# Designing a minibinder for a threonyl-tRNA synthetase editing domain

The target is a threonyl-tRNA synthetase editing domain-containing protein.

Target sequence: MKLLMIYASRFAYQPMSKTLDDFTDETQGAEFEQVLVAFIHAEKQDEADPKGVEDKLLKNLKWAAKKNDTQKIVLHSFAHLAESKADAHFTKEIFDRVEVRLEKADYTTSQTPFGYFLDLDLQAPGISQARIFKGF

Starting binder: GREEKLRKLFKEYREKLREIRKAFRRGEKTEKLKKEIMRLSKEISKVRDGKEEGAEEFEELQIEYAMLLIKYMGSEQ

Co-folded model of the target and the binder:
Amino acid sequence: MKLLMIYASRFAYQPMSKTLDDFTDETQGAEFEQVLVAFIHAEKQDEADPKGVEDKLLKNLKWAAKKNDTQKIVLHSFAHLAESKADAHFTKEIFDRVEVRLEKADYTTSQTPFGYFLDLDLQAPGISQARIFKGF
Amino acid sequence: GREEKLRKLFKEYREKLREIRKAFRRGEKTEKLKKEIMRLSKEISKVRDGKEEGAEEFEELQIEYAMLLIKYMGSEQ
């Protein structure tokens, strides 16, 4: 799994076109302030150890959110960080389980629409703690 | 040794980042450059073998590349 975490003073998105038919239609954008945005690329190899990958994803999200003094997290699928990609339903299931676990840990969690090309608006501080890349 | 291999690979990565940034600005095709950058990322990971040596520089390069993708490609799945 490849994970880019960006702390944003402002993050907004607008769904533009659907890229996967198997997921719920979503046409409404959203806006967030002082939020950790996770750009997550699930790789084919992650399908062999879903629990291990889920645990590491959760740990990194909580750690980065704490470093940036936020309890708001947005999960965003961004399959451009590696050569392979996991099945889209596998990826969505990880996102759903991680969201539940984050909510239980008192984080306010959202997911961007799955299977869409989104227009993104991102305002992020140019400091090292606000931009973190992990591979696991 | 490992240090010299990493130094050469990081130099090549930075060169490809300059090339792909220029291609994005010009609206040129980037698929070949993306494949080269991904090859370099895989090679750097192999040479590092989980060691701390070069970890910070590699992370900085990966962040720079990912930020270019976000800027010019938007969010595709």

All structures and binding effects here are computed, not measured, and may be mistaken.

## Helix 3 and the binder's tail

Q: What does G74I do to a tail glycine that only grazes the target's Phe78 and Phe117?

A: The modelled interface holds steady. Ile74 rests against the target's Phe117, Leu118 and Asp119, but the added contact earns nothing, so the starting design remains the reference.

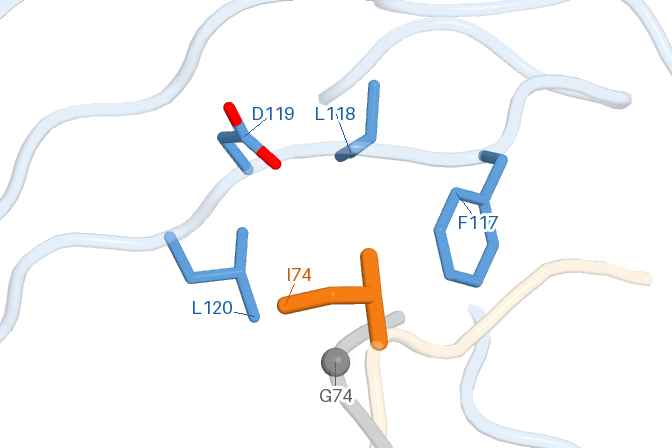
G74I beside the target's Phe117, Leu118 and Asp119, with the old side chain in gray, the new in orange and target residues in blue. Each close-up shows one of several predicted models, with close polar atoms joined by dashes; the text goes by what most predictions agree on, which may be fewer bonds.

Q: The binder's Gln62, on helix 3, lies against the target's Phe133. How does Q62I fare?

A: The modelled interface deteriorates. Ile62 still meets Phe133, but the binder's Glu59 stops packing against that ring and its Ile63 loses the target's Ile132. A branched side chain may fit awkwardly enough to unsettle its neighbours.

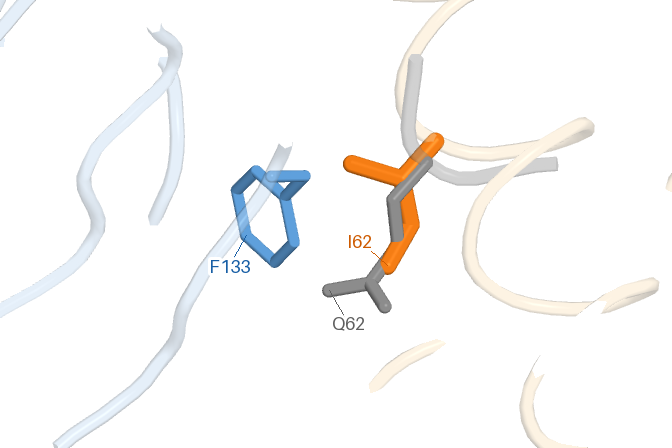
Q62I and the target's Phe133.

Q: What if Q62H puts a ring where Gln62 meets the target's Phe133?

A: This time the modelled interface deteriorates sharply. His62 touches the same residue, so the contacts leave the drop unexplained.

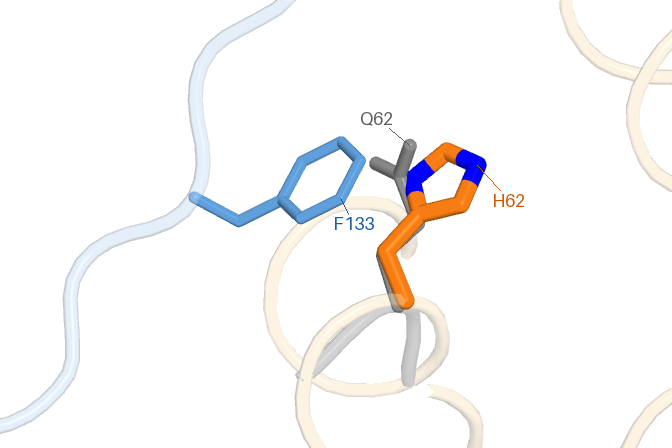
Q62H next to the target's Phe133.

Q: The binder's Ile70 packs against the target's Phe39 and Phe78, while its Glu76 touches Phe117 and His80, hydrogen-bonding to the latter through its backbone. What comes of I70L with E76D?

A: The modelled interface is about as good as before. Leu70 keeps both aromatic partners, Asp76 has no stable contact, and the binder's Ala66 now meets the target's Leu4. The Glu76 contacts may be dispensable, though a gain elsewhere could mask their loss.

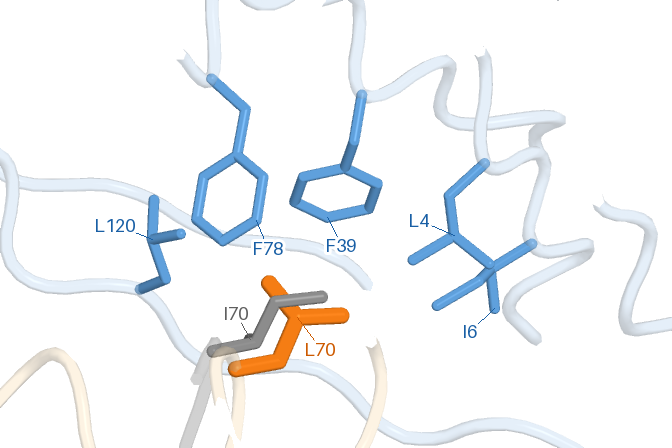
I70L near the target's Leu4, Phe39 and Phe78.

## The strand around Phe133

Q: How does I63E affect a helix 3 position that covers the target's Arg131, Ile132 and Phe133?

A: The modelled interface deteriorates. Glu63 keeps only Arg131, which the binder's Met67 also reaches. The binder's Glu59 trades its hold on Phe133 for a salt bridge to the target's Lys134. That new pairing probably cannot repay the lost hydrophobic cover.

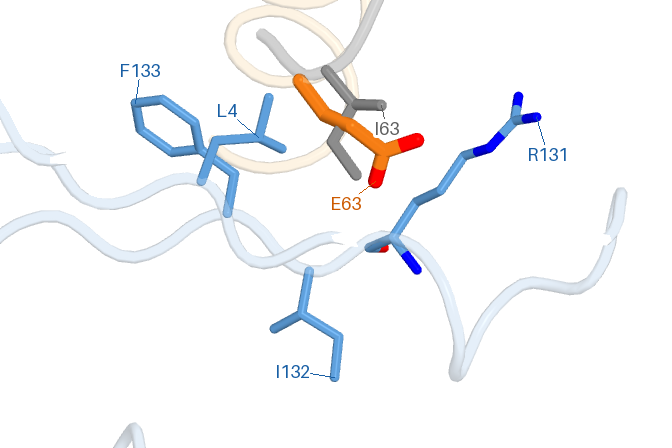
I63E facing the target's Arg131, Ile132 and Phe133.

Q: The binder's Glu59 lies against the target's Phe133 and hydrogen-bonds to its backbone. What follows from E59L?

A: A large deterioration of the modelled interface. Leu59 touches Phe133 but cannot make the hydrogen bond, and the binder's Ile63 slips off the target's Ile132. A greasy side chain may sit poorly by this polar backbone and disturb nearby packing.

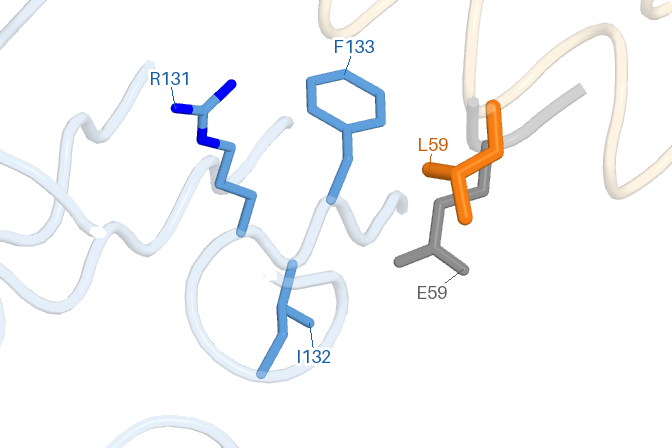
E59L beside the target's Ile132 and Phe133.

Q: The binder's Gln62 touches the target's Phe133, and its terminal Gln77 touches Ser77 and Phe114 and hydrogen-bonds to the backbone of Pro113 and Gly115. What about Q62Y with Q77V?

A: The modelled interface deteriorates badly. Tyr62 keeps Phe133 and adds packing and a hydrogen bond at the target's Leu81. Val77 gives up the glutamine's bonds, lying against the target's Leu20 and Phe114 with its backbone bonded to Lys85. The binder's Glu59 loses Phe133 and its Ile63 loses Ile132, recalling the disturbance from Q62I, though either substitution could be responsible.

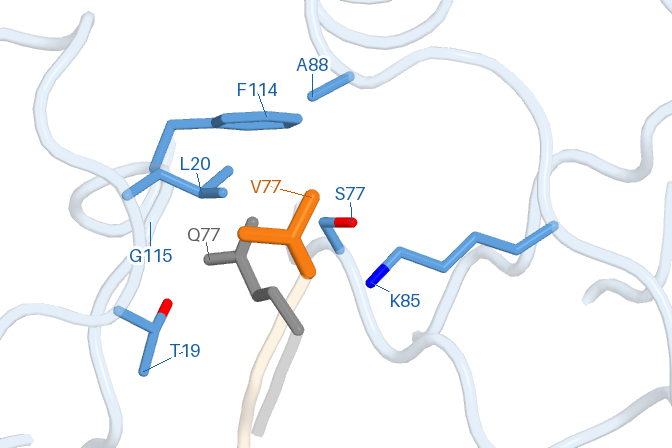
Q77V among the target's Leu20, Ser77, Lys85 and Phe114.

## The His80 loop and the neighbouring strands

Q: On helix 2, the binder's Met38 rests on the target's Ala82 and Glu83. Where does M38L lead?

A: The modelled interface improves, and this design becomes the reference. Leu38 keeps both partners and adds the target's Leu81. Being more compact and less flexible than methionine, leucine may settle more readily against this loop.

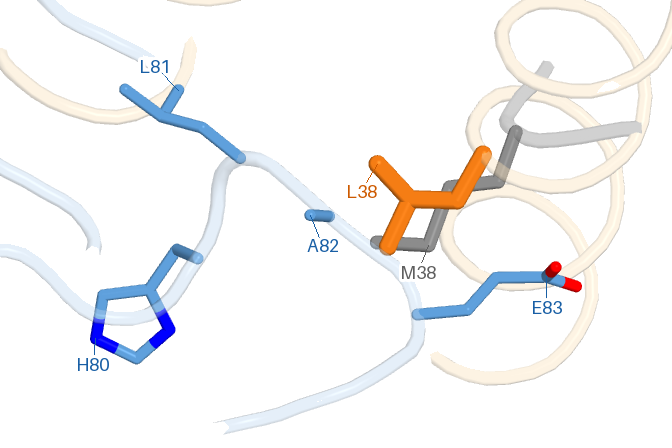
M38L against the target's Leu81, Ala82 and Glu83.

Q: The binder's Glu59 and Gln62 both touch the target's Phe133, with Glu59 also bonded to its backbone. How do E59D and Q62L work together?

A: Under this pair, the modelled interface deteriorates steeply. The shorter Asp59 hardly reaches Phe133, Leu62 stays on it, and the binder's Ser75 gains packing and a hydrogen bond with the target's His76. Replacing Gln62 has been costly on its own, so it is a plausible cause, but this round cannot divide the blame.

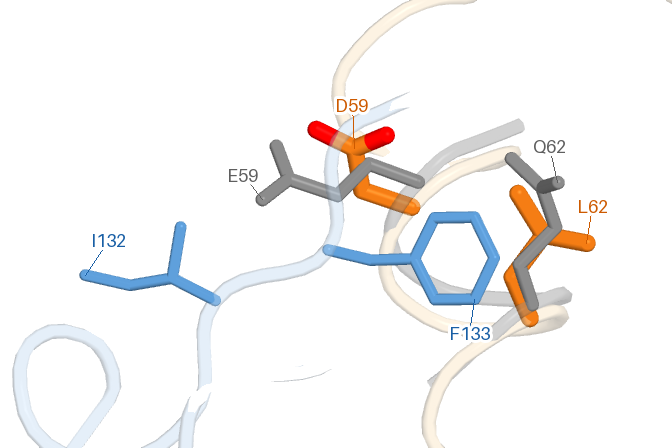
E59D and Q62L near the target's Ile132 and Phe133.

Q: On helix 3, the binder's Tyr65 grazes the target's His80, and its Ala66 grazes Leu4 and Leu81. What happens with Y65F and A66G?

A: The modelled interface improves, and both are carried into the new reference alongside Leu38. Phe65 has no lasting target contact and Gly66 remains marginal, but the binder's Lys34 now packs against His80 and hydrogen-bonds to it. Trimming these side chains may let helix 2 approach the loop, though neither substitution can be credited alone.

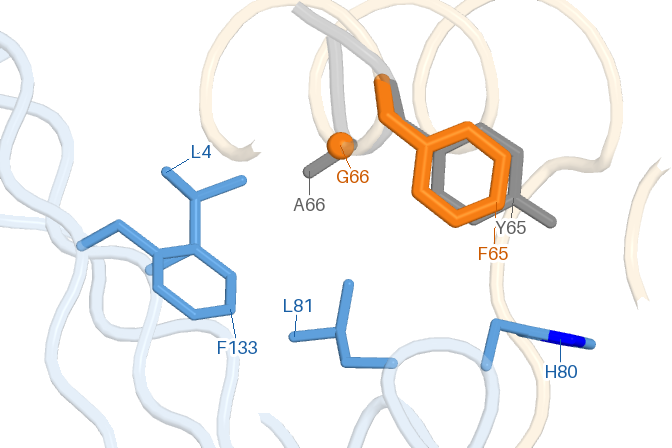
A66G and Y65F with the target's Leu4, His80 and Leu81.

Q: The binder's Met67 lies on the target's Ile6 and Arg131, while its Met73 just brushes His80. What do M67E and M73F change?

A: Overall, the modelled interface stays level. Glu67 leaves Ile6 but forms a salt bridge with Arg131, while Phe73 and the binder's Glu76 pack against His80. The gains may simply offset the lost hydrophobic contact.

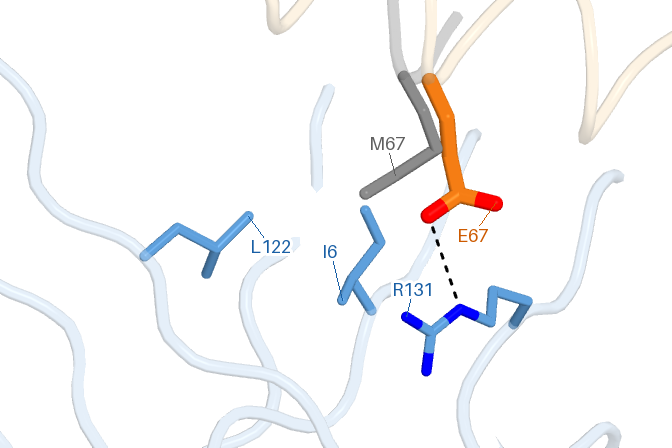
M67E near the target's Ile6, Leu122 and Arg131.

Q: Does R39A matter, given that the binder's Arg39 on helix 2 only skims the target's Glu83?

A: The modelled interface is essentially unchanged. Ala39 skims Glu83 too, suggesting that the opposite charges were not forming a useful pair.

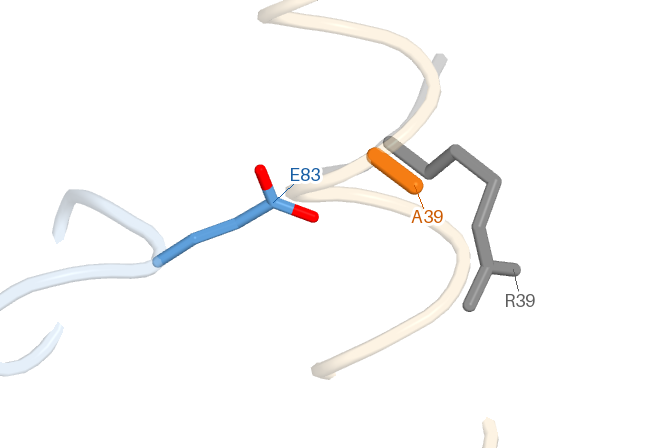
R39A and the target's Glu83.

Q: What does I70L do alone, where the binder's Ile70 meets the target's Phe39 and Phe78?

A: It leaves the modelled interface much as it was. Leu70 keeps both rings and adds the target's Leu4. This hydrophobic patch seems to accept either isomer, and the reference keeps isoleucine.

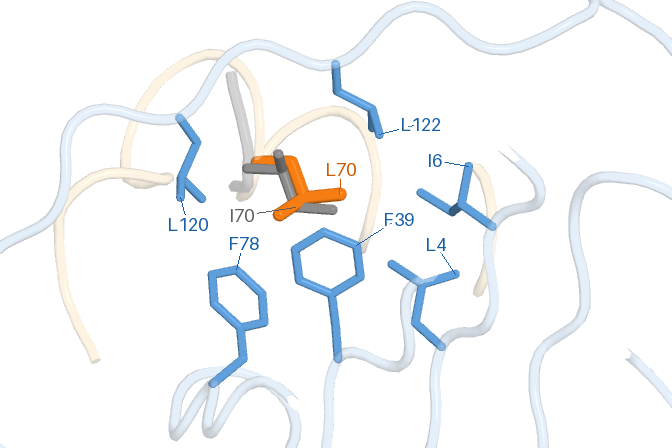
I70L among the target's Leu4, Phe39 and Phe78.

Q: In the reference, Leu38 rests on the target's Leu81 and Ala82, and Phe65 has no regular partner. What is the effect of L38D with F65Y?

A: The modelled interface neither improves nor deteriorates appreciably. Asp38 shifts to the target's Glu83, hydrogen-bonding to its backbone, and Tyr65 finds no regular partner either. At the target's His80, the binder's Lys34 lets go and its Met73 moves in. The loop apparently allows a polar solution as well as a hydrophobic one.

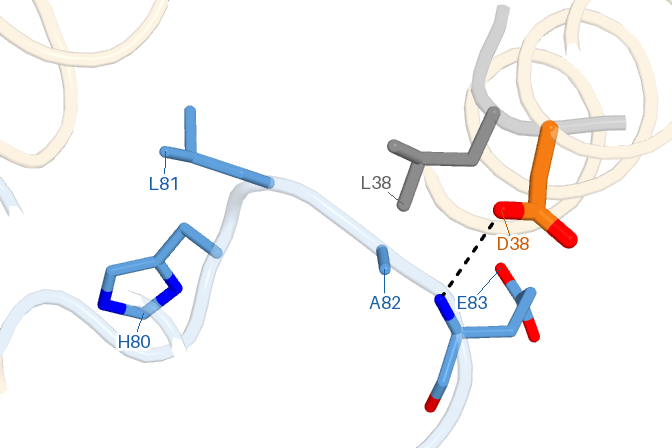
L38D along the target's His80, Leu81, Ala82 and Glu83.

## The Phe133 edge and the rim of the site

Q: How does E59L fare with M73I, when the binder's Glu59 packs and bonds at the target's Phe133 and its Met73 brushes His80?

A: The modelled interface deteriorates. Ile73 and the binder's Glu76 pack against His80, and its Ser75 meets the target's Leu118. Leu59, however, keeps Phe133 without the hydrogen bond, and the binder's Ile63 again loses Ile132. Since E59L did this alone, it is the likelier cause.

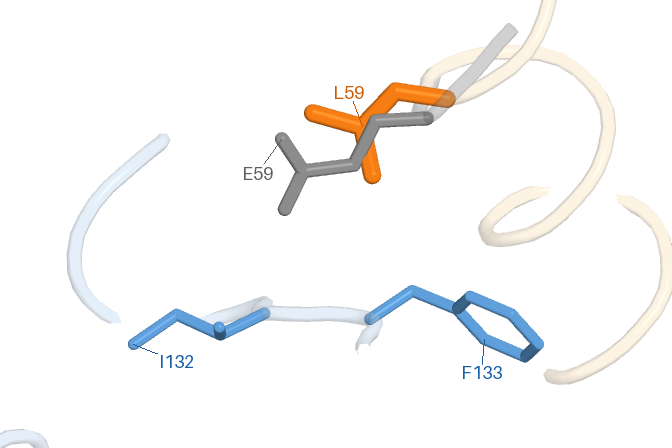
E59L with the target's Ile132 and Phe133.

Q: What if E59G removes the side chain that packs and hydrogen-bonds at the target's Phe133?

A: The modelled interface holds its ground. Gly59 makes no stable contact, while the binder's Gln77 gains a hydrogen bond to the backbone of the target's Tyr116. Glutamate's bond thus looks dispensable, and leucine's penalty more likely comes from its own poor fit.

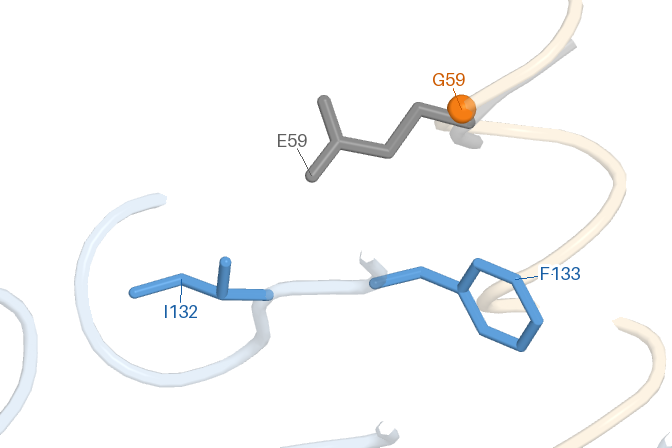
E59G beside the target's Ile132 and Phe133.

Q: The binder's Lys34, on helix 2, packs and bonds with the target's His80, and its Glu76 leans on Phe117. What results from K34H with E76A?

A: No real change in the modelled interface. His34 stays on His80 and hydrogen-bonds to its backbone, Ala76 still reaches Phe117, and the binder's Met73 joins in at His80. The replacements seem to do much the same jobs without the charges.

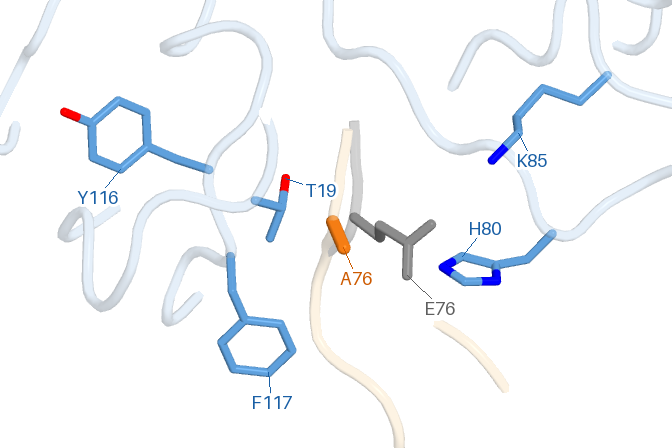
E76A near the target's His80, Tyr116 and Phe117.

Q: The binder's Gln62 touches the target's Phe133, and its Glu76 touches Phe117. What do Q62F and E76S bring?

A: A deterioration of the modelled interface. Phe62 keeps Phe133 and adds the target's Leu81, but the binder's Glu59 loses its hydrogen bond. Ser76 only grazes the target's Ser77 and the stretch from Tyr116 to Leu118. Position 62 is the stronger suspect, since other pairs altering position 76 were tolerated.

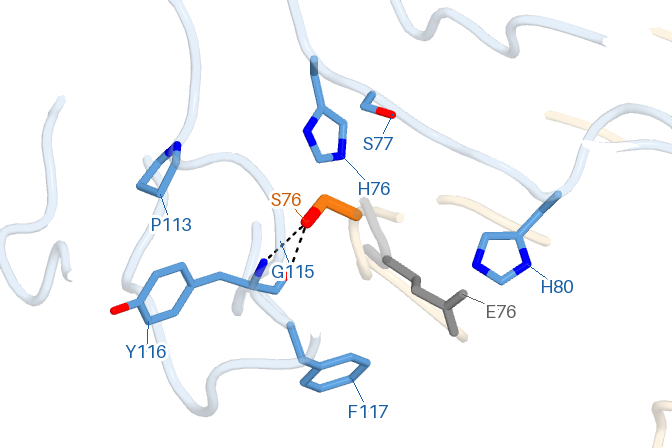
E76S near the target's Ser77, Tyr116 and Phe117.

Q: How does R39N affect the binder's Arg39 and its faint contact with the target's Glu83?

A: The modelled interface stays where it was. Asn39 is just as peripheral, so this position probably contributes little.

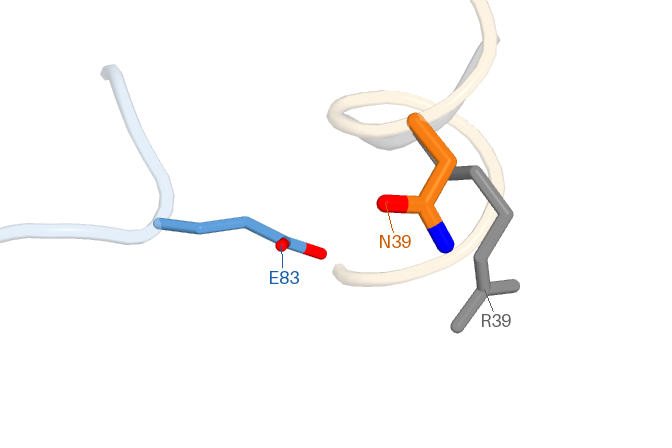
R39N next to the target's Glu83.

## What this target wants

The best design is the reference carrying M38L, Y65F and A66G. Its modelled interface improves on the start and is predicted with confidence.

Final binder: GREEKLRKLFKEYREKLREIRKAFRRGEKTEKLKKEILRLSKEISKVRDGKEEGAEEFEELQIEFGMLLIKYMGSEQ

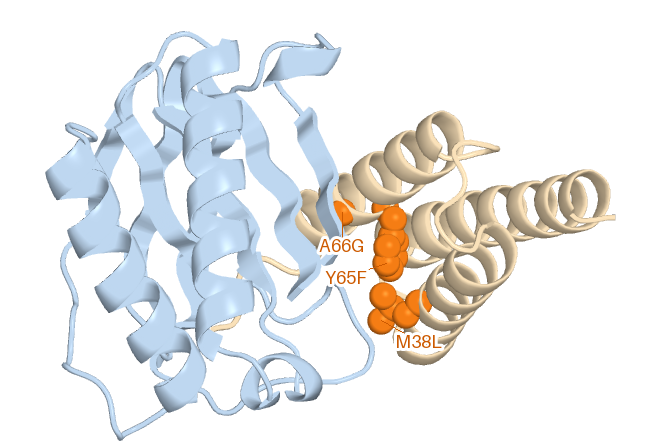
The final complex, with the target in pale blue, the binder in pale orange and side chains that differ from the start as orange spheres.

The predictions favor a mostly hydrophobic face on the binder's helix 3. Ile63 covers the target's Arg131 and Ile132, Met67 meets Ile6 and Arg131, Leu69 meets Phe78 and His80, and isoleucine or leucine at 70 lies on Phe39 and Phe78. Glutamate is disfavored at 63, though tolerated at 67 alongside M73F.

Beside the target's Phe133, they favor keeping the binder's Gln62: every design with a hydrophobic or ring-bearing replacement fares worse. Position 59 accepts glutamate or glycine, but leucine is best avoided.

At the target's His80 loop, the models prefer leucine to methionine at binder position 38, with a hydrogen-bonding residue such as lysine or histidine at 34. They also favor Phe65 with Gly66, a gain seen only for the pair. Asp38 is tolerated together with Tyr65.

In the binder's tail, Ser75 pairs backbone to backbone with the target's Leu118, and Gln77 bonds to the backbone of Pro113, though neither is tested alone. Binder positions 39, 74 and 76 look permissive, and extra contacts at the rim do not by themselves raise predicted binding.